# Side-chain swaps in a nanobody designed against UreE

The target was the urease accessory protein UreE from Nocardioidaceae.

Target sequence: MERAQIAISDVSRHRLRVVTDAGTECVVALPRGVHLSDGAVLSIEDDRAVVVRVEAREWLRIQAHDVSAALRLGHLAGHLHWRVRFQDQELWVGRDDLGADYLARLSTLLEDGAITILDGGCT

Starting nanobody, numbered sequentially like the target rather than by an antibody scheme: QVQLVESGGSLVQPGGSLRLSCAASGRTSSIRAMGWFRQAPGKEREFVAAIQWKGDSTNYADSAKGRFTLSRDNTKNTVYLQMNSLKPDDTAVYYCAATRYLIRSFSEEFFNYWGQGTQVTVSS

The predicted pose of the binder on its target:
Amino acid sequence: MERAQIAISDVSRHRLRVVTDAGTECVVALPRGVHLSDGAVLSIEDDRAVVVRVEAREWLRIQAHDVSAALRLGHLAGHLHWRVRFQDQELWVGRDDLGADYLARLSTLLEDGAITILDGGCT
Amino acid sequence: QVQLVESGGSLVQPGGSLRLSCAASGRTSSIRAMGWFRQAPGKEREFVAAIQWKGDSTNYADSAKGRFTLSRDNTKNTVYLQMNSLKPDDTAVYYCAATRYLIRSFSEEFFNYWGQGTQVTVSS
Repeated sequence: MERAQIAISDVSRHRLRVVTDAGTECVVALPRGVHLSDGAVLSIEDDRAVVVRVEAREWLRIQAHDVSAALRLGHLAGHLHWRVRFQDQELWVGRDDLGADYLARLSTLLEDGAITILDGGCT
Repeated sequence: QVQLVESGGSLVQPGGSLRLSCAASGRTSSIRAMGWFRQAPGKEREFVAAIQWKGDSTNYADSAKGRFTLSRDNTKNTVYLQMNSLKPDDTAVYYCAATRYLIRSFSEEFFNYWGQGTQVTVSS
């Protein structure tokens, strides 16, 4: 069974070109509103099947230590247009969206001890 | 605002021991963690060990666990790396590093202050 790896940013596209691990080039056309999931099976020509593998997003995980810190962190992340997830009492920020200066942007919160940078996460 | 000075690097035989020291001076009240990184010839700099001021929590890279012990002397703002059972693979420049951030990830990008490094060579 052939595998095609796609970026997580491409799972919502209705047309994309992929190359499988066997070297097959495929054009995938999906109806509007359909997203590809990791492990999705696509039927291709000659009754062959391709399994889709979605690349995991890398995250910077940040813990805020009180409500004030959480509000300050959330406001900053929103102002900078960072892509975020909320996981319990952590803010996860997509590493692809961080600029080179992101530690400078967080510096006041870090120096105040208001937040802790945790290990990274994957979806 | 913080200066770090390493000492103790030397030539040792395989199986030997060595103790590195790093003294911090300047605005040391801002330090939240100190530790050690190392860089072997032709390799990227890698984390070795760090101690967090709060709780005296120590963290070790897998390559250091069981052989290296990190300790600190708060009265002197000094950390020590006791390295036992040294192997040729431990040959590197060892850098002291410090951060003013609360961190649980010991990537070098989170460390604000760096020493100039001390050479450790493990060779017969």

All structures and binding outcomes described here were computed, and none was measured.

## R100H

The first swap put histidine at binder position 100 in CDR3, where arginine had packed against the target's helical Glu111 and formed a salt bridge with it. Predicted binding held steady. His100 only grazed target Leu110 and Glu111, which suggested that the salt bridge had contributed little overall. The starting sequence remained the working design.

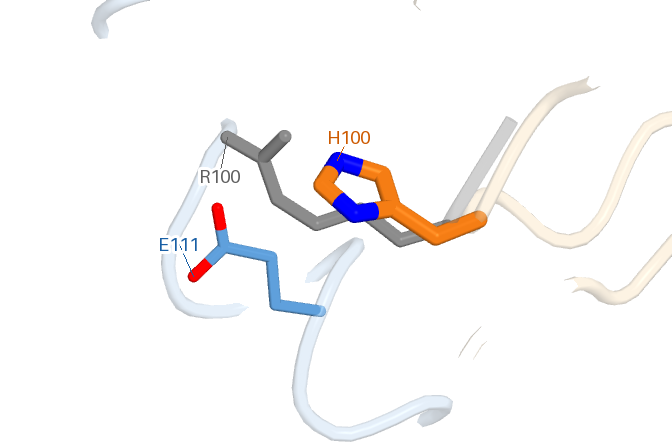
R100H beside target Glu111, with the old side chain in gray, the new one in orange and target residues in blue. The close-ups each come from a single predicted structure, whose polar contacts are dashed; only those that persist from model to model count as bonds in the text.

## Y101V

Binder Tyr101, also in CDR3, lay against Leu110 and Glu111 of the target helix. With Y101V, the modelled association deteriorated sharply. No reliable pose emerged, perhaps because valine was too short to cover the surface reached by the ring. Tyrosine was retained.

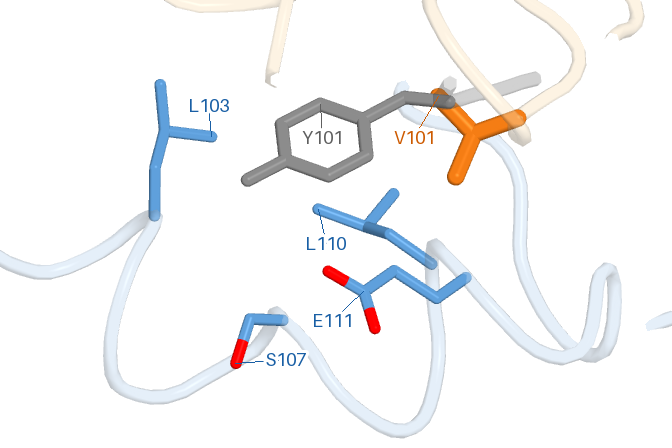
Y101V with target Leu103, Ser107, Leu110 and Glu111.

## R100L/L102V

This variant replaced both Arg100, the partner of target Glu111, and its CDR3 neighbour Leu102, which packed on target Gly113 and Thr116 and made a backbone hydrogen bond with Ile117. The predicted interaction lost much of its strength against the working design. The binder could not be placed with confidence, and this variant alone could not show which swap was responsible. It was discarded.

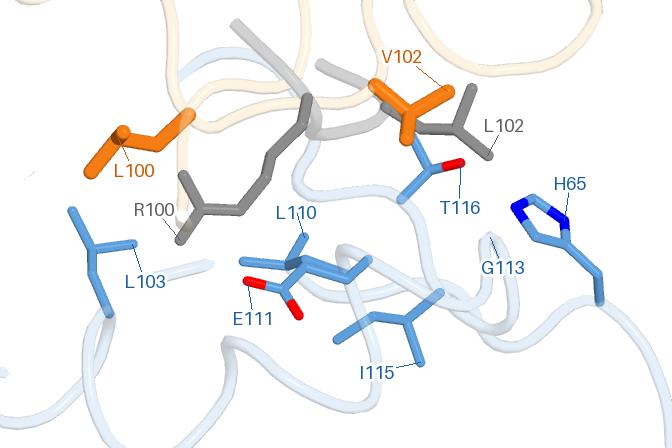
R100L/L102V with target Leu110, Glu111, Gly113 and Thr116.

## E109V

Binder Glu109, further along CDR3, was hydrogen-bonded to the target's helical Tyr102. The E109V variant was predicted to perform far worse than the working design. It gave no dependable pose. Valine removed both a charge and a long polar side chain, either of which may have mattered, so glutamate stayed.

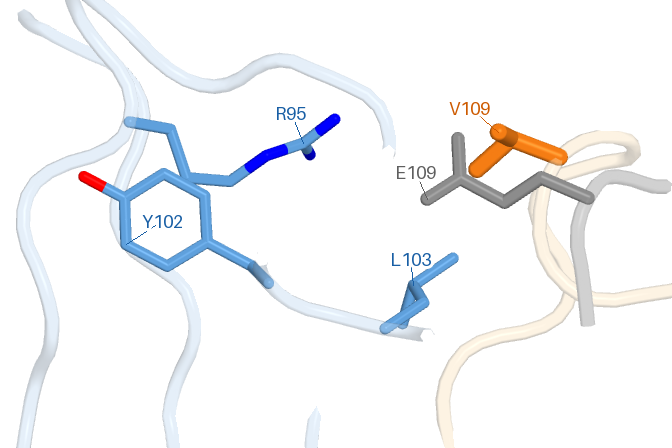
E109V with target Arg95, Tyr102 and Leu103.

## R100L

Leucine alone was next substituted for binder Arg100, the residue paired with target Glu111. Following R100L, the target was expected to be bound better, and this variant became the working design.

Leu100 only brushed target Leu110 and Glu111, and binder Glu109 lost its hydrogen bond to target Tyr102, so the contacts did not explain the gain. As with histidine, the salt bridge appeared dispensable. The result also pointed to L102V, alone or in combination, as the problem in the earlier pair, and suggested that E109V had cost more than a hydrogen bond.

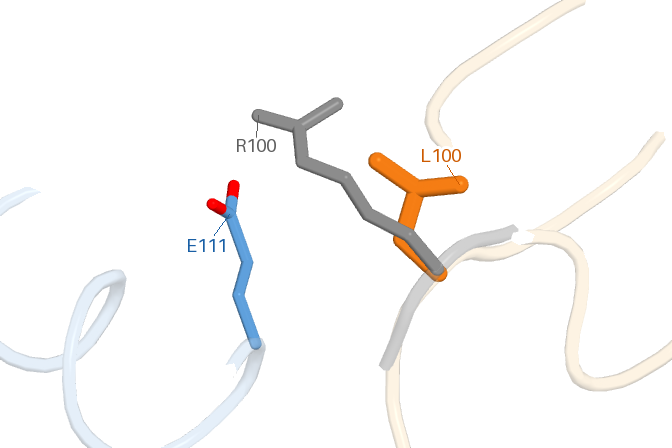
R100L beside target Glu111.

## I103M

Binder Ile103 in CDR3 packed on Ile117 of a target strand. Once I103M was made, the binder was predicted to grip far more loosely than the working design. No convincing complex was obtained. Methionine is also hydrophobic, so the loss may have reflected shape: isoleucine is compact and β-branched, which suits an extended backbone, whereas methionine is long and flexible. The swap was dropped.

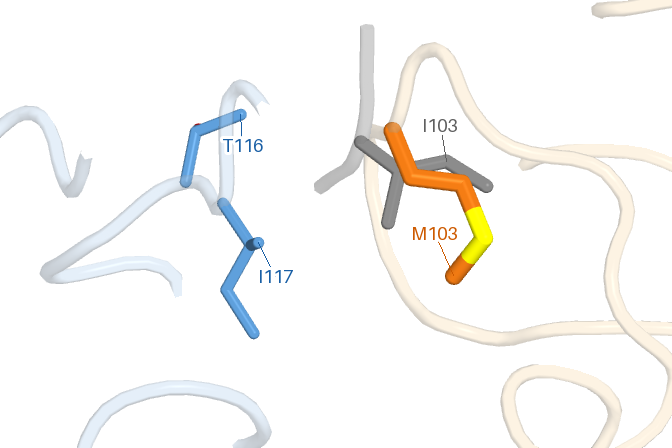
I103M with target Thr116 and Ile117.

## F110I

In the working design, Phe110 of the binder's CDR3 touched target Leu60, Leu103 and Ile117, a hydrophobic patch spanning strand and helix. With isoleucine there, computed binding deteriorated severely. The variant had no trustworthy pose, and the smaller side chain probably could not bridge the patch as the ring had. Phenylalanine was kept.

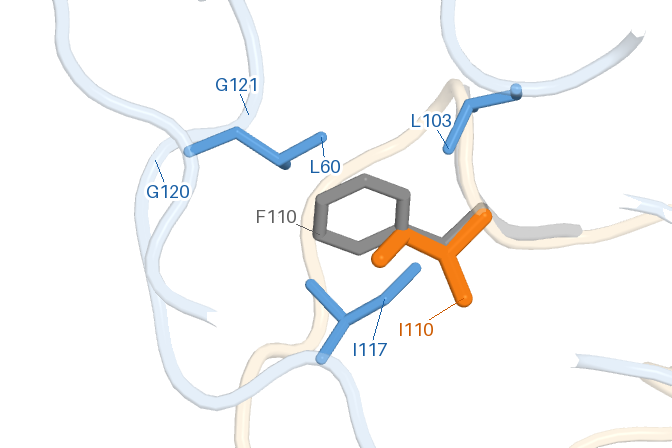
F110I, laid onto the earlier design's pose, with target Leu60, Leu103 and Ile117.

## Y101I

Binder Tyr101, still resting on target Leu110 and Glu111, was changed to isoleucine. With Y101I, the predicted association weakened greatly. The pose was again uncertain, suggesting that a little more aliphatic bulk than valine could not replace the ring. The working design was unchanged.

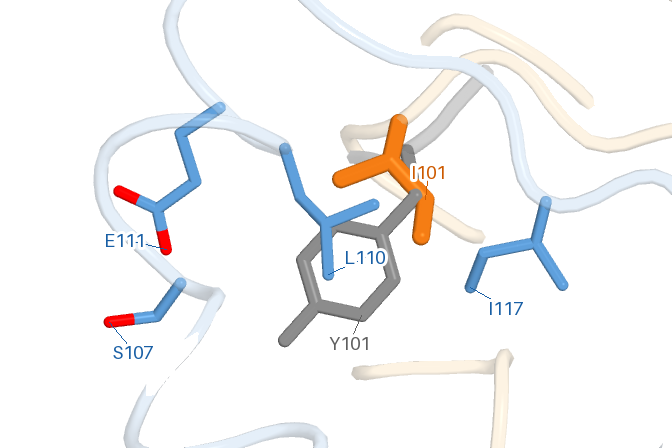
Y101I, laid onto the earlier design's pose, with target Ser107, Leu110 and Glu111.

## Y101V on the R100L background

Valine again replaced the binder tyrosine that contacted target Leu110 and Glu111, this time next to Leu100. The modelled interaction was far weaker than that of the working design. As before, no firm placement was found, so the apparent need for tyrosine did not depend on arginine beside it. The swap was rejected.

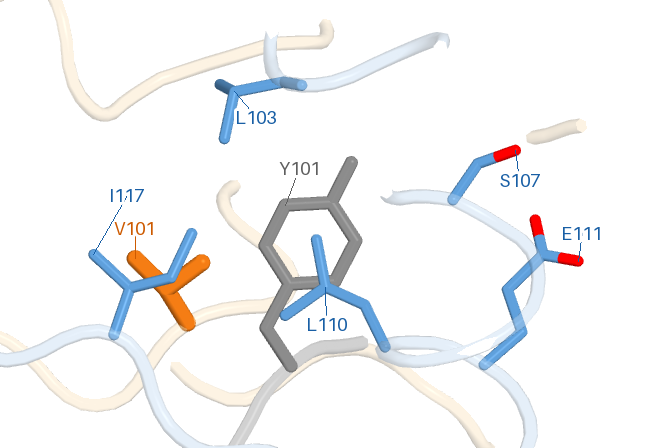
Y101V with target Leu103, Ser107, Leu110, Glu111 and Ile117.

## Y101L

Leucine was then tried in place of binder Tyr101, over the same target Leu110 and Glu111. This variant performed far worse than the working design in the prediction. It too lacked a credible pose. Since leucine branches further from the backbone than valine or isoleucine, the shared deficiency was probably the missing flat ring or its hydroxyl. Tyr101 stayed.

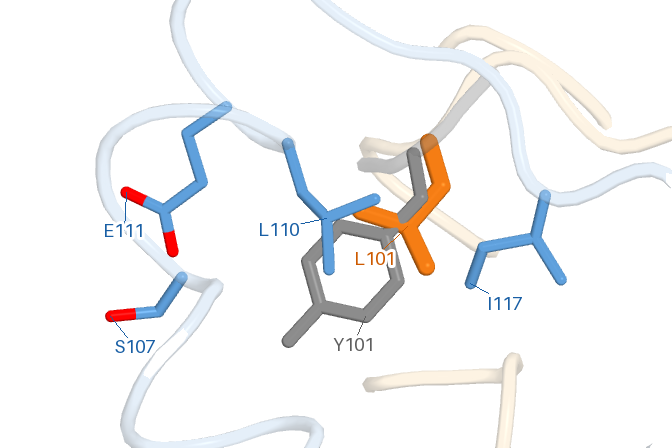
Y101L, laid onto the earlier design's pose, with target Ser107, Leu110 and Glu111.

## W53H/S105N

Binder Trp53 in CDR2 had no persistent target contact, while Ser105 in CDR3 packed against and hydrogen-bonded to Asp119 in a target loop. Following W53H/S105N, the target was expected to be bound better, and both swaps entered the working design.

His53 likewise made no lasting contact. Asn105 still packed on target Asp119 but hydrogen-bonded to the backbone of Leu118, which its longer amide may have reached more easily. Neither swap was tested alone, so neither could be credited with the gain.

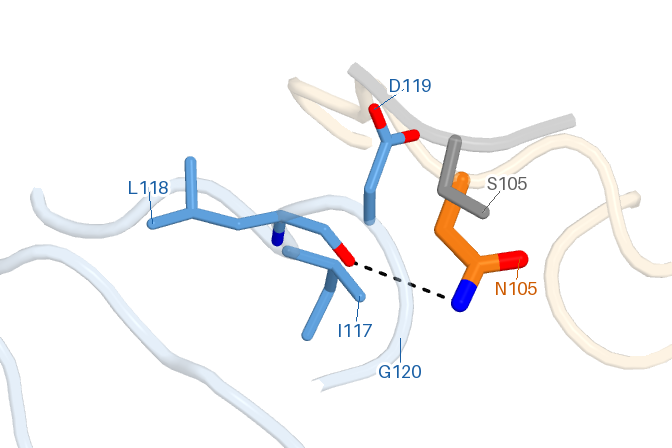
S105N with target Ile117, Leu118, Asp119 and Gly120.

## R32H

Binder Arg32 in CDR1 made a hydrogen bond to the backbone of target Glu111. Once R32H was made, the computed grip was looser than that of the working design. His32 scarcely touched Glu111, probably because it was too short to reach the backbone as arginine had. Arginine was retained.

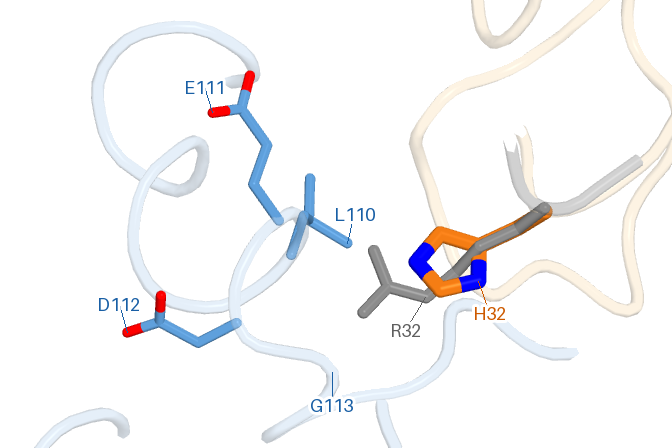
R32H with target Leu110, Glu111, Asp112 and Gly113.

## I103D

Aspartate was substituted for binder Ile103, which lay against target Ile117. Predicted binding deteriorated markedly. No reliable pose remained. A carboxylate is a poor partner for a hydrocarbon side chain and, like methionine, aspartate lacks the β-branch of isoleucine. The swap was not carried forward.

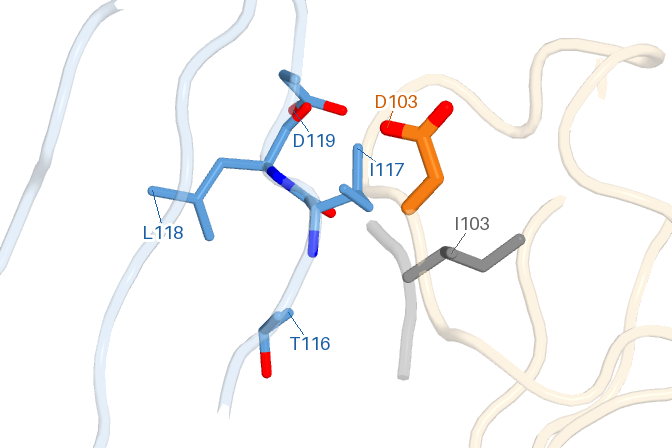
I103D, laid onto the earlier design's pose, with target Thr116, Ile117, Leu118 and Asp119.

## R104K

Binder Arg104 in CDR3 formed a backbone hydrogen bond with target Ile117 and packed on Leu118. With R104K, the modelled association improved, and lysine joined the working design. Lys104 made the same contacts, which therefore left the gain unexplained. Both residues offer a positive charge on a long aliphatic stem able to lie against leucine.

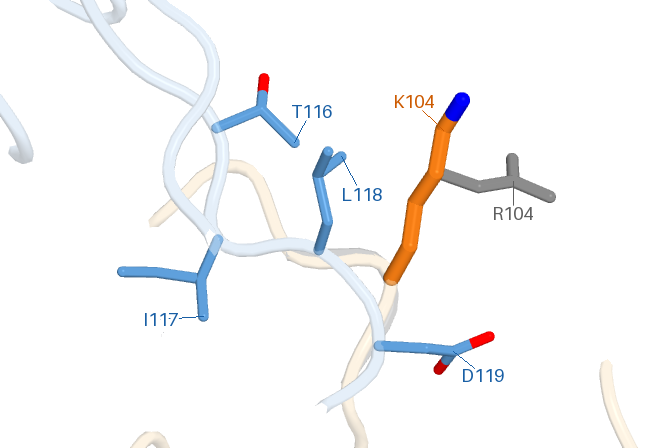
R104K with target Thr116, Ile117, Leu118 and Asp119.

## Y101L/L102S

Adjacent binder residues were changed together: Tyr101, now packed on target Leu110, and Leu102, which touched target Gly113 and Thr116 and bonded through its backbone to Ile117. The predicted interaction lost a great deal of strength against the working design. The variant could not be placed reliably and was discarded. Because Y101L had already been as damaging alone, the result said little about serine.

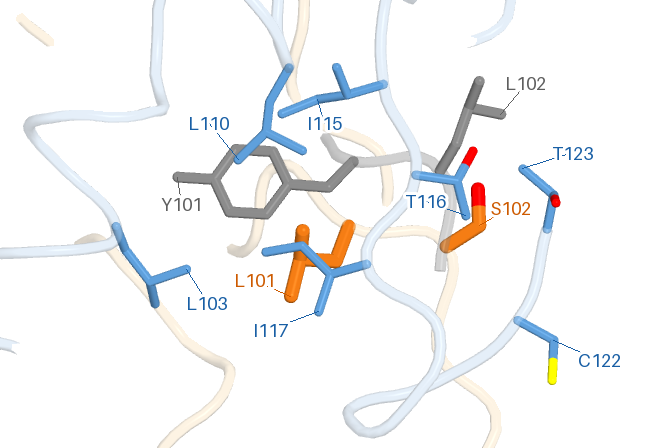
Y101L/L102S with target Leu103, Leu110, Thr116 and Ile117.

## F110R

Arginine replaced binder Phe110 over target Leu60, Leu103 and Ile117. The F110R variant was computed to perform far worse than the working design. No well-defined complex formed in the model. Burying a charge in this patch would probably be costly and, taken with F110I, the result suggested a need for a broad, nonpolar side chain. Phenylalanine remained.

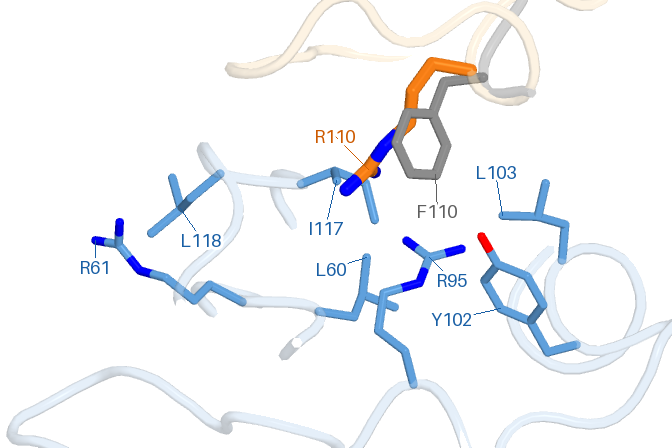
F110R, laid onto the earlier design's pose, with target Leu60, Arg95, Leu103 and Ile117.

## L102S

Serine was now introduced alone at binder position 102, where leucine had packed on target Gly113 and Thr116 and made a backbone bond to Ile117. Following L102S, the target was predicted to be bound better, and the variant became the working design.

Ser102 kept the bond to Ile117 and the packing on Thr116, while adding a hydrogen bond to Thr116 and a backbone bond with target Leu110. Binder Leu100 now packed on target Glu111, and binder Tyr101 gained contact with target Leu103 and Ser107. A small polar side chain apparently let CDR3 settle closer to both helix and strand. Valine, although also small, is branched and has no hydroxyl.

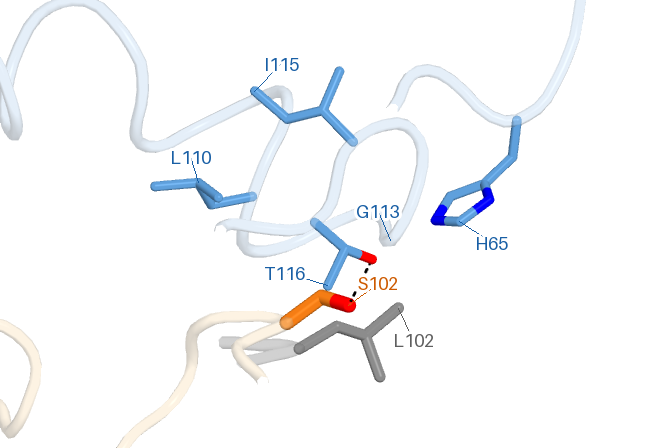
L102S with target Leu110, Gly113, Ile115 and Thr116.

## S102Y

Binder Ser102, hydrogen-bonded to target Leu110, Thr116 and Ile117, was exchanged for tyrosine. Once S102Y was made, the binder was expected to grip far more loosely than the working design.

The new tyrosine packed on target Glu111, Asp112 and Gly113 but kept none of serine's hydrogen bonds. Binder Arg32 lost its bond to target Glu111, and binder Tyr101 lost contact with target Leu103. Fresh packing of binder Lys104 on target Thr116, and of binder Asn105 on target Ile117 and Leu118, did not compensate. The ring was probably too large for the space and displaced the loop, so serine was kept.

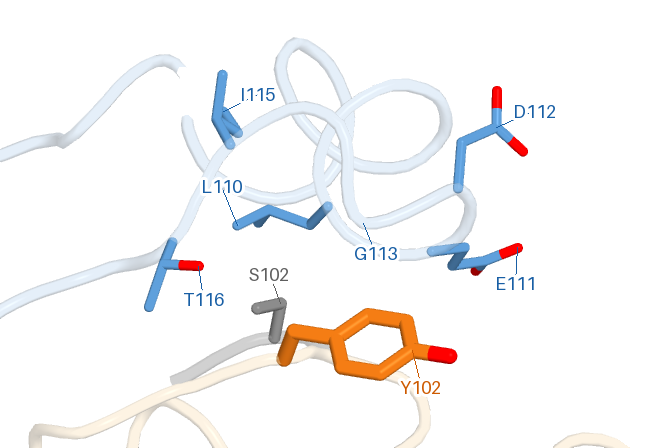
S102Y with target Leu110, Glu111, Asp112, Gly113 and Thr116.

## The final design

The best design overall carried W53H/R100L/L102S/R104K/S105N. It was predicted to bind far better than the starting nanobody, with a confidently modelled interface. In it, binder Glu109 was once more hydrogen-bonded to target Tyr102 and also formed a salt bridge with target Arg95.

Final sequence: QVQLVESGGSLVQPGGSLRLSCAASGRTSSIRAMGWFRQAPGKEREFVAAIQHKGDSTNYADSAKGRFTLSRDNTKNTVYLQMNSLKPDDTAVYYCAATLYSIKNFSEEFFNYWGQGTQVTVSS

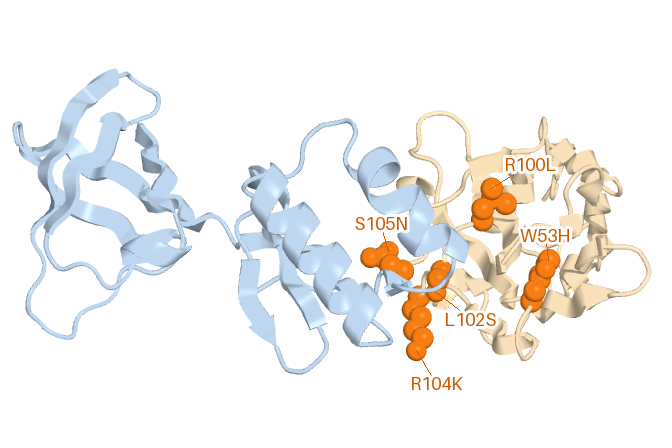
The final complex, with the target in pale blue, the binder in pale orange and side chains that differ from the start as orange spheres.

## What the target favored

The predictions favored a CDR3 anchored by hydrophobic packing and held to the target by backbone hydrogen bonds. The binder's apparent anchors were Tyr101 on the helix from Leu103 to Glu111, Ile103 on Ile117, and Phe110 across Leu60, Leu103 and Ile117. Aliphatic replacements for either ring, methionine at 103, and charges at 103 or 110 were all strongly disfavored.

Binder position 102 did best with a small hydrogen-bonding side chain, which seemed to let the backbone meet target Leu110 and Ile117. Tyrosine, and probably valine, were choices to avoid there. The models also preferred long polar residues at the edges, with Arg32 reaching the backbone of target Glu111 and Glu109 facing target Arg95 and Tyr102.

Elsewhere the binder had more latitude. Position 100 needed no salt bridge and did best with leucine, lysine was preferred to arginine at 104, and Asn105 was favored together with His53, although their separate contributions remained unknown.